Biochemist: The target is a ketosteroid isomerase-like enzyme from Actinomycetota, possibly just one domain of it.

Target sequence: MSDTALATEAAVHHAHEAYLDAINSNDVARFLATVTDDIVFLPPNSEPITGKGAVGPWVAAYFEAVQTVWSKTTVELVVADGLAYEWYRYQVVDSPRDGGEPTTDKGNGVNIYRPDADGAWSVWRDIWSAAS

Starting binder: GEERYRRTLESLAREDASVASLAAGALVIFESSTPRAREEFFRRYPDFERELEEVLRAFRSGADPEEARRRFRPLFFRIYRGLFFPGRYDDRRR

The two are predicted to dock like this:
Amino acid sequence: MSDTALATEAAVHHAHEAYLDAINSNDVARFLATVTDDIVFLPPNSEPITGKGAVGPWVAAYFEAVQTVWSKTTVELVVADGLAYEWYRYQVVDSPRDGGEPTTDKGNGVNIYRPDADGAWSVWRDIWSAAS
Amino acid sequence: GEERYRRTLESLAREDASVASLAAGALVIFESSTPRAREEFFRRYPDFERELEEVLRAFRSGADPEEARRRFRPLFFRIYRGLFFPGRYDDRRR
Repeated sequence: MSDTALATEAAVHHAHEAYLDAINSNDVARFLATVTDDIVFLPPNSEPITGKGAVGPWVAAYFEAVQTVWSKTTVELVVADGLAYEWYRYQVVDSPRDGGEPTTDKGNGVNIYRPDADGAWSVWRDIWSAAS
Repeated sequence: GEERYRRTLESLAREDASVASLAAGALVIFESSTPRAREEFFRRYPDFERELEEVLRAFRSGADPEEARRRFRPLFFRIYRGLFFPGRYDDRRR
């Protein structure tokens, strides 16, 4: 593997960590800084949620309603032609902020990353489905 | 039905910033959900529209914004779970 390929994989791994850390911070501004302007979410049982204008309010409400903790394990990562593909497994624990029992869900997802104009990698697509 | 529900969420989104965040997020989820998921949601939670309207009325009659937000949070979580993960949060007999 070339030095350029190793550097690119490292940059994508950093983007994965920044995205996960931002989610786990429950901070909307940090979260939005890790995604592209034309981000698309493909959640379970949903039409696509397109752009920061829609994803932002959704995430803000989610962080307001629960304390969420995600763990993700990368199953596969492939970088080619200005895109990075990642298949991840996840577990999420959501603790409602006004009481109620926490919920735990497990599943799989796919992140696609792209470099922005500054060369930093950001999440361009995130699709996931619950397995449990 | 759905039109009154949508208008109630839009009204809440225009109110206090804290309630507006939850309402805006709920609108995104509602508008993104499939007709089938919405039909099942309202069948499972037949009082949901009334509960949401009660939050709006409490806010408009002078409830402090934190109280309105506290009442709305569990309703938002129900929207999120009920529309994206039907059947996973609530165990029902057939």

Structural biologist: Every structure and every reported effect here comes from computation, not measurement.

Biochemist: Imagine the binder with R69G and F76I. How would its affinity compare?

Structural biologist: Predicted affinity is lower. In the starting binder, R69 forms a salt bridge with target E64, and F76 rests on target A61, Y62 and A65. The variant has no reliable pose, but glycine removes the charge and tends to loosen a helix, while isoleucine covers less surface than phenylalanine. Either could matter.

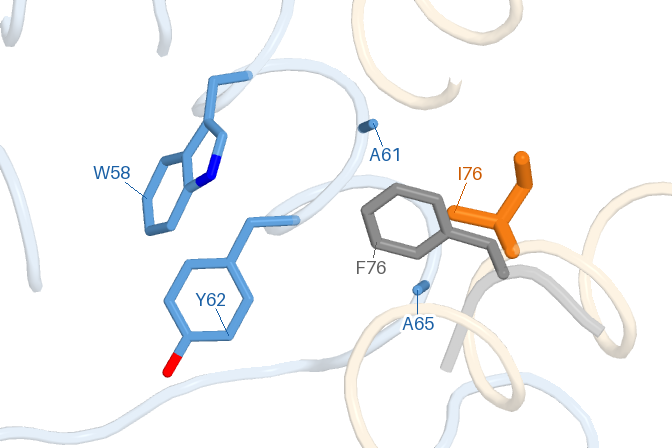
F76I beside target W58, A61, Y62 and A65, with the old side chain gray, the new one orange and target residues blue. The close-ups each come from a single predicted structure, whose polar contacts are dashed; the text follows the consensus of the predictions, so the two can differ.

Biochemist: Is the V28L, Y89N variant worse at binding?

Structural biologist: Yes, it is predicted to be far worse, with no trustworthy pose. Binder V28 nestles against target I49, A54 and W58, whereas Y89 has no consistent contact. Leucine may fit that hydrophobic patch poorly, though I can't separate the mutations.

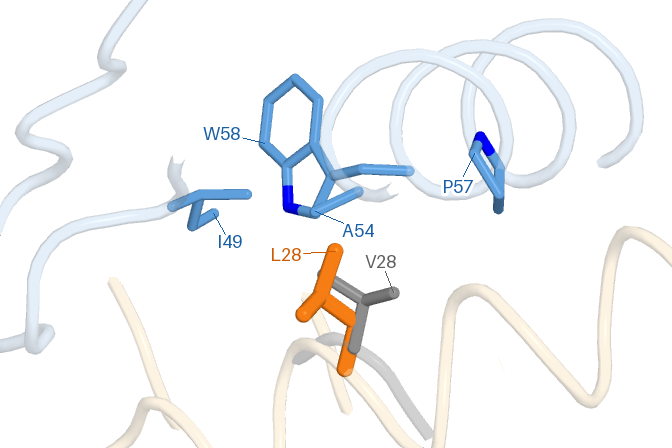
V28L with target I49, A54, P57 and W58.

Biochemist: Does V28F with S33K improve affinity?

Structural biologist: No, predicted affinity drops sharply, and the placement is uncertain. A rigid ring may crowd the patch that valine fits. Binder S33 only grazes target N45, so the lysine's part is unclear.

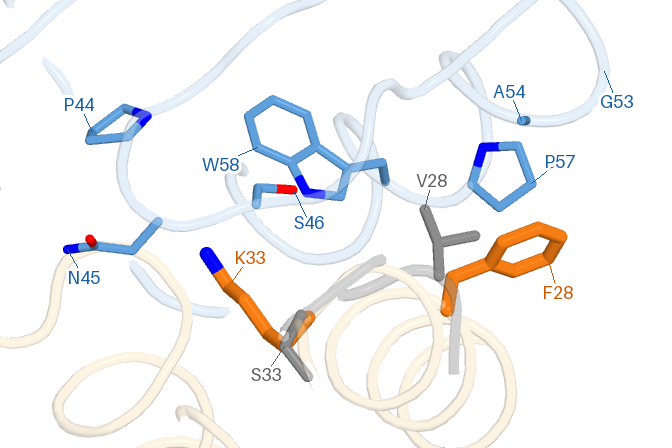
V28F and S33K near target N45, A54, P57 and W58.

Biochemist: Does R69W with R73E outperform the starting design?

Structural biologist: No, it underperforms badly in the prediction, without a dependable pose. Both binder arginines pair with target E64, and R73 also pairs with target D98 and hydrogen-bonds to the E64 backbone. Removing both positive charges and adding a negative one probably turns attraction into repulsion.

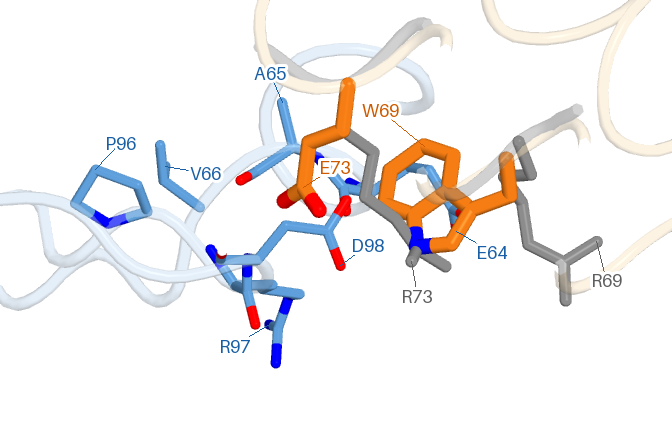
R73E and R69W near target E64, A65 and D98, with the variant laid onto the earlier design's pose.

Biochemist: Does V28A with F84M lose affinity?

Structural biologist: Yes, a loss is predicted, and no convincing pose emerges. Binder F84 lies against target P43, S46 and W58. Flexible methionine and small alanine may both leave the surface around that tryptophan less well covered.

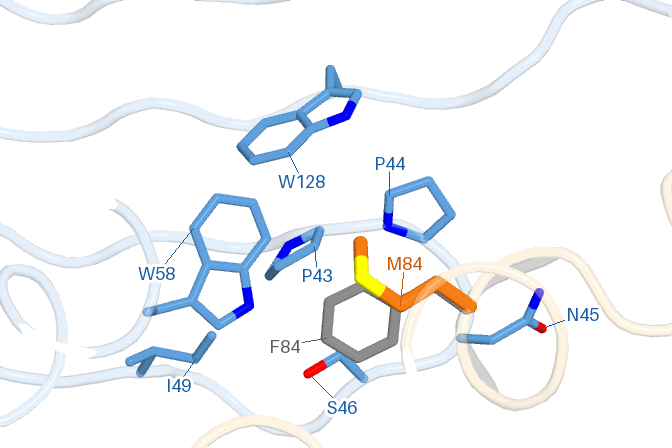
F84M with target P43, S46 and W58.

Biochemist: How would a version with S32A and L83I compare?

Structural biologist: Its predicted affinity is much higher. Binder A32 keeps serine's backbone hydrogen bond with target E47 and its contact with target I49, and adds a backbone bond to target S46. Binder L83 only brushed target N45, but I83 bonds to it through the backbone, while F84 loses its equivalent bond. The new bonds use the main chain, so the substitutions may help the binder settle against this loop. This becomes the current lead, carrying both mutations.

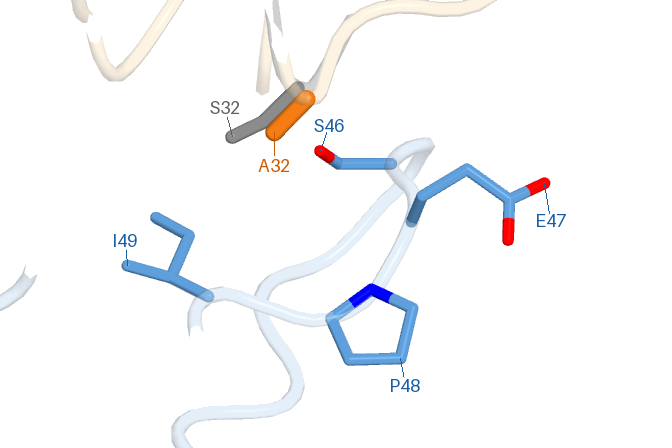
S32A with target S46, E47, P48 and I49.

Biochemist: Is I29M with A32L worse than the current lead?

Structural biologist: Yes, far worse by prediction, with no reliable pose. Binder I29 leans on target W58, and A32 lies along target S46, E47 and I49. The new shapes might disturb either contact, but I can't say which.

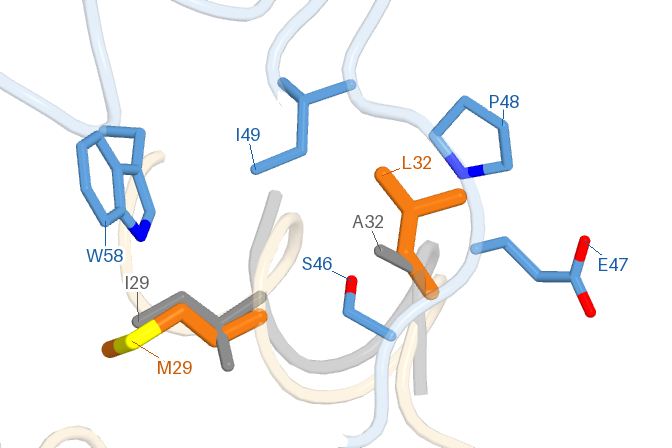
A32L and I29M with target S46, E47, I49 and W58.

Biochemist: Do G25A and R88N improve affinity?

Structural biologist: No, computed affinity falls steeply, and the pose is unresolved. Binder G25 skims target P57, W58 and A61, where even a methyl group might intrude. In the current lead, R88 forms a salt bridge with target D105 and a hydrogen bond to target S132, and short, neutral asparagine is unlikely to replace both.

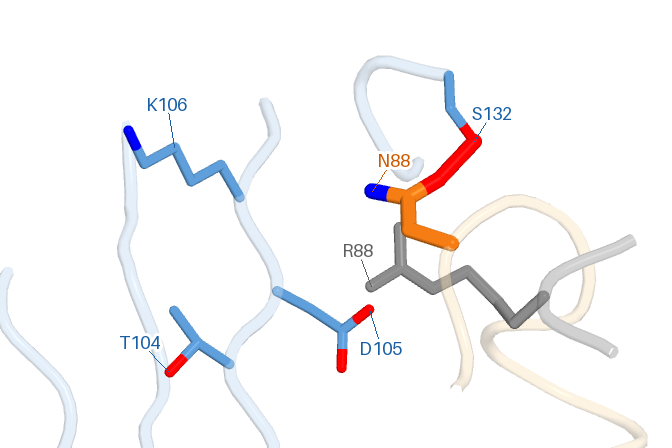
R88N with target D105 and S132.

Biochemist: Does R81F with F84Y outperform the current lead?

Structural biologist: No, it is predicted to underperform. Binder Y84 keeps the ring's packing and adds a hydrogen bond to target W58. However, F81 gives up arginine's salt bridge with target D105 and hardly reaches target D94 and T103. Binder A32 also loses its contacts with target S46 and I49. These losses may outweigh the new bond.

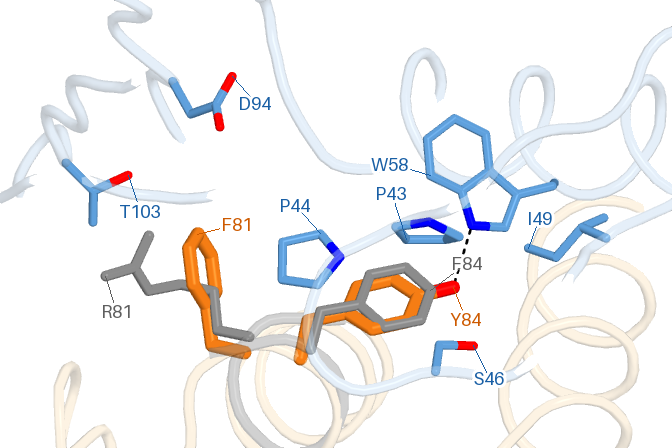
F84Y and R81F with target P43, S46, W58, D94 and T103.

Biochemist: Does A32M with F85L lose affinity?

Structural biologist: Yes, the prediction shows a loss. Binder M32 keeps the backbone bond with target E47 but not the one to S46. Binder F85 sat on target P44 and A130, whereas L85 touches target D105, a poor partner for a hydrocarbon. Binder T34 and A37 gain contacts with target N45, apparently without compensating.

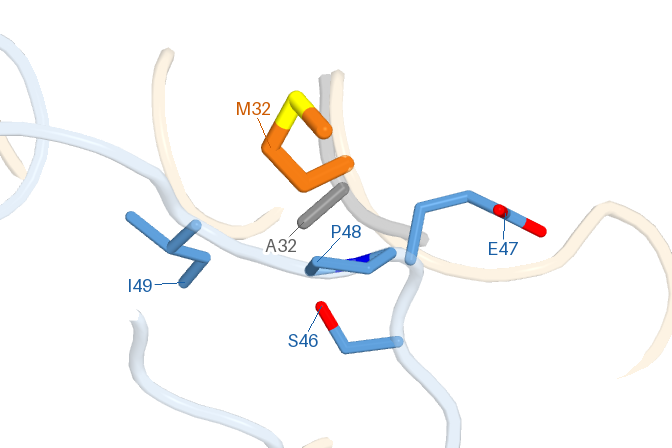
A32M with target S46, E47, P48 and I49.

Biochemist: What would V28Y with P86H do to affinity?

Structural biologist: It is expected to be much lower. Binder Y28 bonds to the backbone of target G53 and touches A54 and P57, but abandons target I49 and W58. Binder H86 keeps proline's contact with target N45 and adds a hydrogen bond, while F85 leaves target P44. The new polar bonds seem a poor trade for hydrophobic packing.

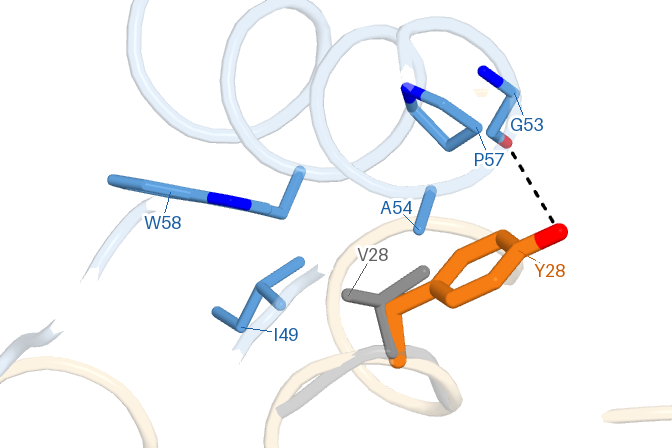
V28Y with target I49, G53, A54, P57 and W58.

Biochemist: Is the S21A, Y80D, R81F variant a worse binder?

Structural biologist: Yes, it is predicted to be much worse, with no credible pose. Binder S21 makes only glancing contact, but Y80 covers target W58 and Y62. Aspartate would put a charge against those rings, while R81F again removes the partner of target D105. I suspect those two, though neither is isolated.

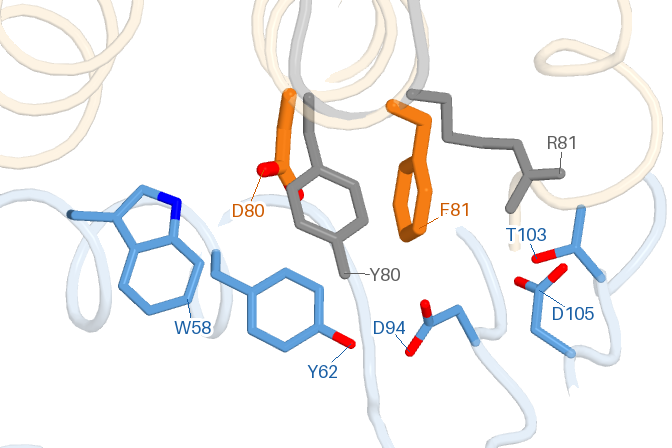
Y80D and R81F near target W58, Y62, T103 and D105, with the variant laid onto the earlier design's pose.

Biochemist: Do E53D, F77I and F84Y improve affinity?

Structural biologist: Yes, predicted affinity improves. Binder position 53 has no lasting contact either way. Binder F77 touched target V66, D94 and T103, while I77 takes a more hydrophobic site on A65, V66 and P96. Binder Y84 again bonds to target W58, this time with R81 retained, and binder Y89 gains a hydrogen bond to target D105. The credit can't be divided, and all three mutations pass into the current lead.

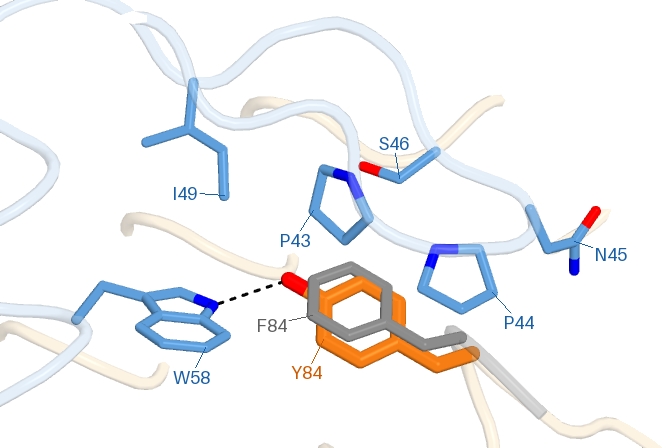
F84Y with target P43, S46 and W58.

Biochemist: Does F76Q with I77R outperform that design?

Structural biologist: No, it falls far short in the prediction. Binder Q76 loses phenylalanine's contacts with target Y62 and A65, touching A61 and E64. Binder R77 keeps only target A65, losing V66 and P96, and R69 loses its salt bridge with target E64. Polar side chains seem ill suited to this largely nonpolar stretch.

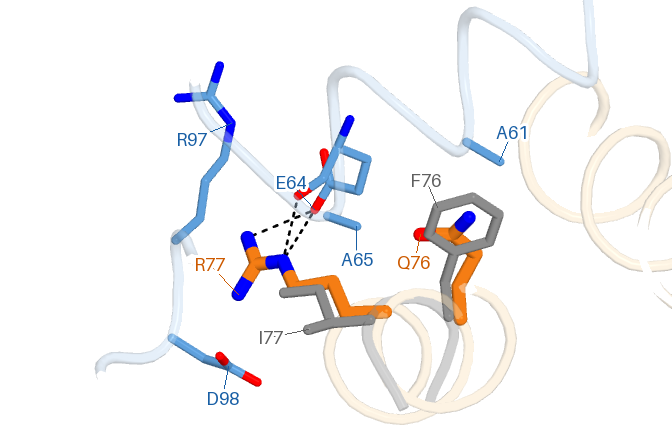
I77R and F76Q near target A61, E64 and A65, with the old binder laid onto the new pose.

Biochemist: Does the R69H, I77F, Y89W variant lose affinity?

Structural biologist: No, predicted affinity is preserved. Binder H69 swaps the salt bridge with target E64 for a hydrogen bond, and F77 touches target V66, D94, P96 and T103. Binder W89 loses tyrosine's bond to target D105, but R81 picks up a salt bridge there. The changes may offset one another, and the current lead stays.

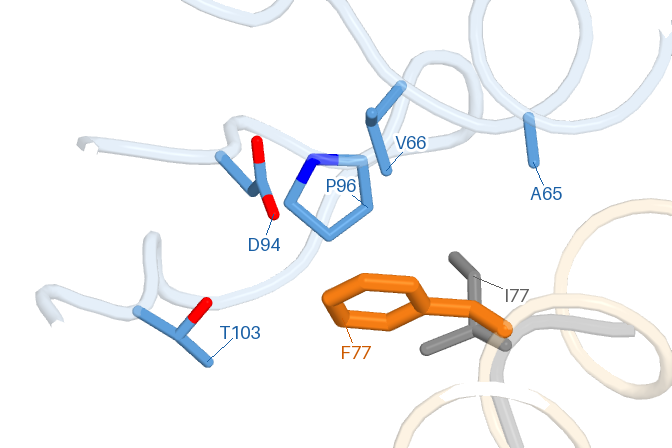
I77F with target A65, V66, D94, P96 and T103.

Biochemist: How would A32R with F85S compare?

Structural biologist: Predicted affinity is roughly unchanged. Binder R32 keeps the backbone bond with target E47, bonds to the backbone of target P48 and touches I49, so this position can take a long side chain. Binder S85 gives up phenylalanine's packing on target P44 and A130, while T34 and A37 gain contacts with target N45. Gains and losses may cancel, and neither mutation is kept.

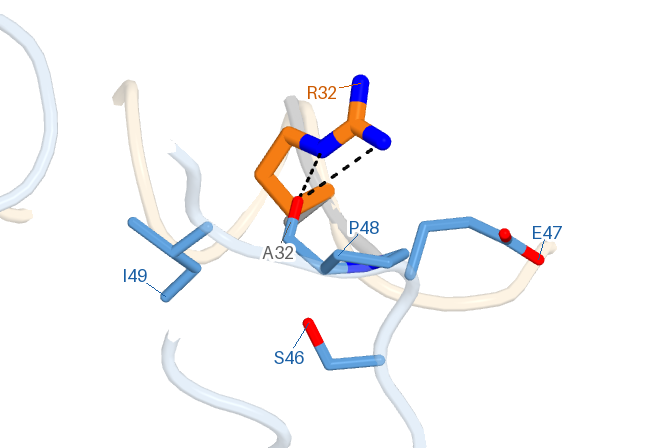
A32R with target S46, E47, P48 and I49.

Biochemist: Is S21L with I29W worse at binding?

Structural biologist: Yes, far worse according to the prediction. Binder L21 now rests on target P57 and A60, and W29 extends beyond target W58 to A61 and Y62. But the pose shifts, R69 loses its salt bridge with target E64, and binder R73 leaves target A65 and D98. The extra bulk probably pushes the binder out of position.

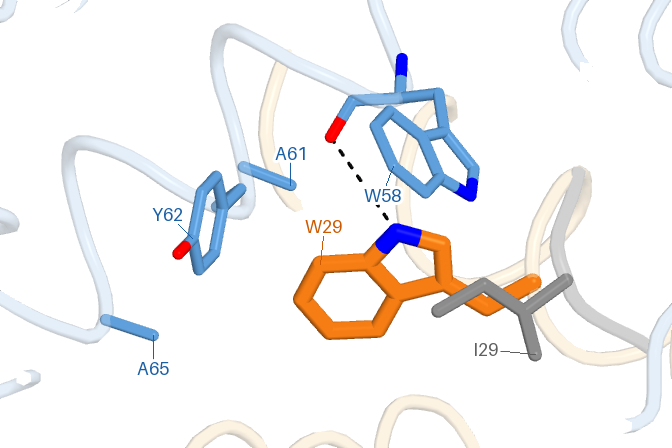
I29W with target W58, A61, Y62 and A65.

Biochemist: Do S21T and A24E improve affinity?

Structural biologist: Yes, computed affinity rises. Binder T21 rests on target A60, which serine only skimmed, and A32 regains its backbone bond to target S46. Binder E24, like alanine, just brushes target P57, so the contacts don't explain its role. Threonine may fill a small gap without displacing the helix. Both mutations join the current lead.

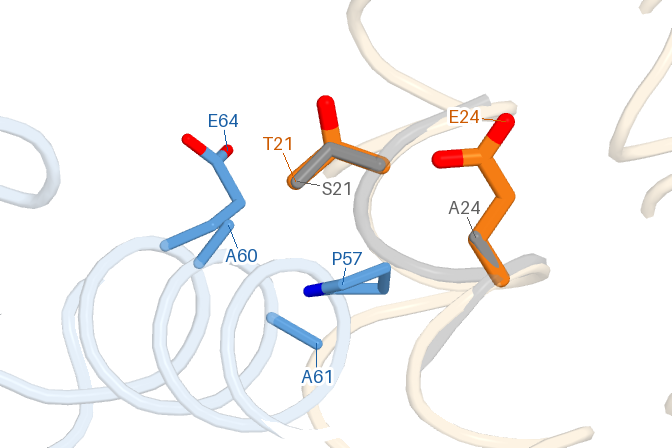
S21T and A24E with target P57, A60, A61 and E64.

Biochemist: Does I83L with Y84F outperform the current lead?

Structural biologist: No, it is predicted to underperform by a wide margin. Binder L83 keeps the backbone bond to target N45, and F84 keeps the ring's packing but cannot make the hydroxyl's bond to target W58. Binder A32 loses its bond to target S46. This suggests the hydroxyl matters, although the side chain at 83 may contribute too.

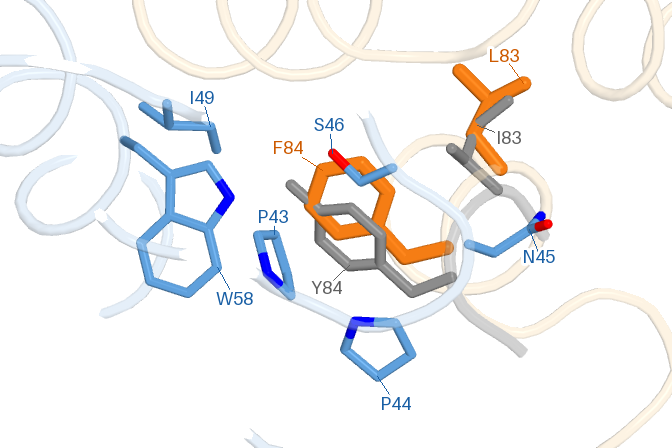
Y84F and I83L with target P43, N45, S46 and W58.

Biochemist: Which design is best overall?

Structural biologist: The one carrying S21T, A24E, S32A, E53D, F77I, L83I and F84Y. It is predicted to bind far better than the starting design, with a confidently modelled interface.

Final binder: GEERYRRTLESLAREDASVATLAEGALVIFEASTPRAREEFFRRYPDFERELDEVLRAFRSGADPEEARRRFRPLFIRIYRGIYFPGRYDDRRR

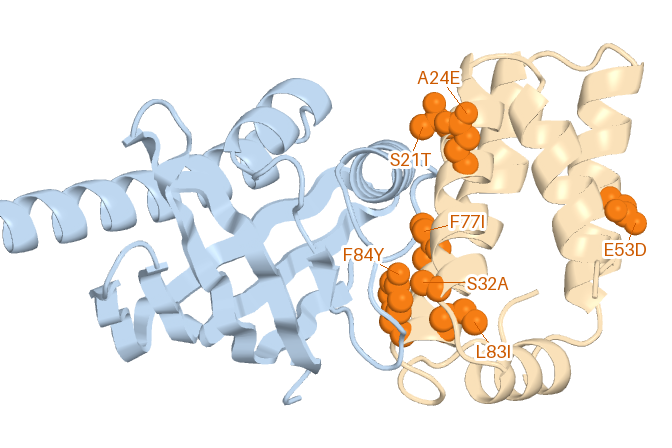
The final complex, with the target pale blue, the binder pale orange and side chains that differ from the start as orange spheres.

Biochemist: What does this target want from a binder?

Structural biologist: The predictions favor a closely fitted hydrophobic face around target W58 and Y62, with compact V28 and I29 and aromatic F76, Y80 and Y84, the last offering a hydrogen bond. Binder position 77 suits isoleucine or phenylalanine against target V66 and P96, and a modest threonine at 21 suits target A60. Binder positions 32 and 83 hold the target's N45 to E47 loop through backbone bonds, with alanine and isoleucine the favored pair, though arginine at 32 can be accommodated. At the edges, the predictions favor positive or hydrogen-bonding partners for target E64 and D105, from binder positions 69, 73, 81, 88 and 89.

They disfavor extra bulk at binder positions 28 and 29, polar or charged replacements at 76, 77 and 80, and a negative charge at 73. Because every variant combines mutations, these preferences remain inferences.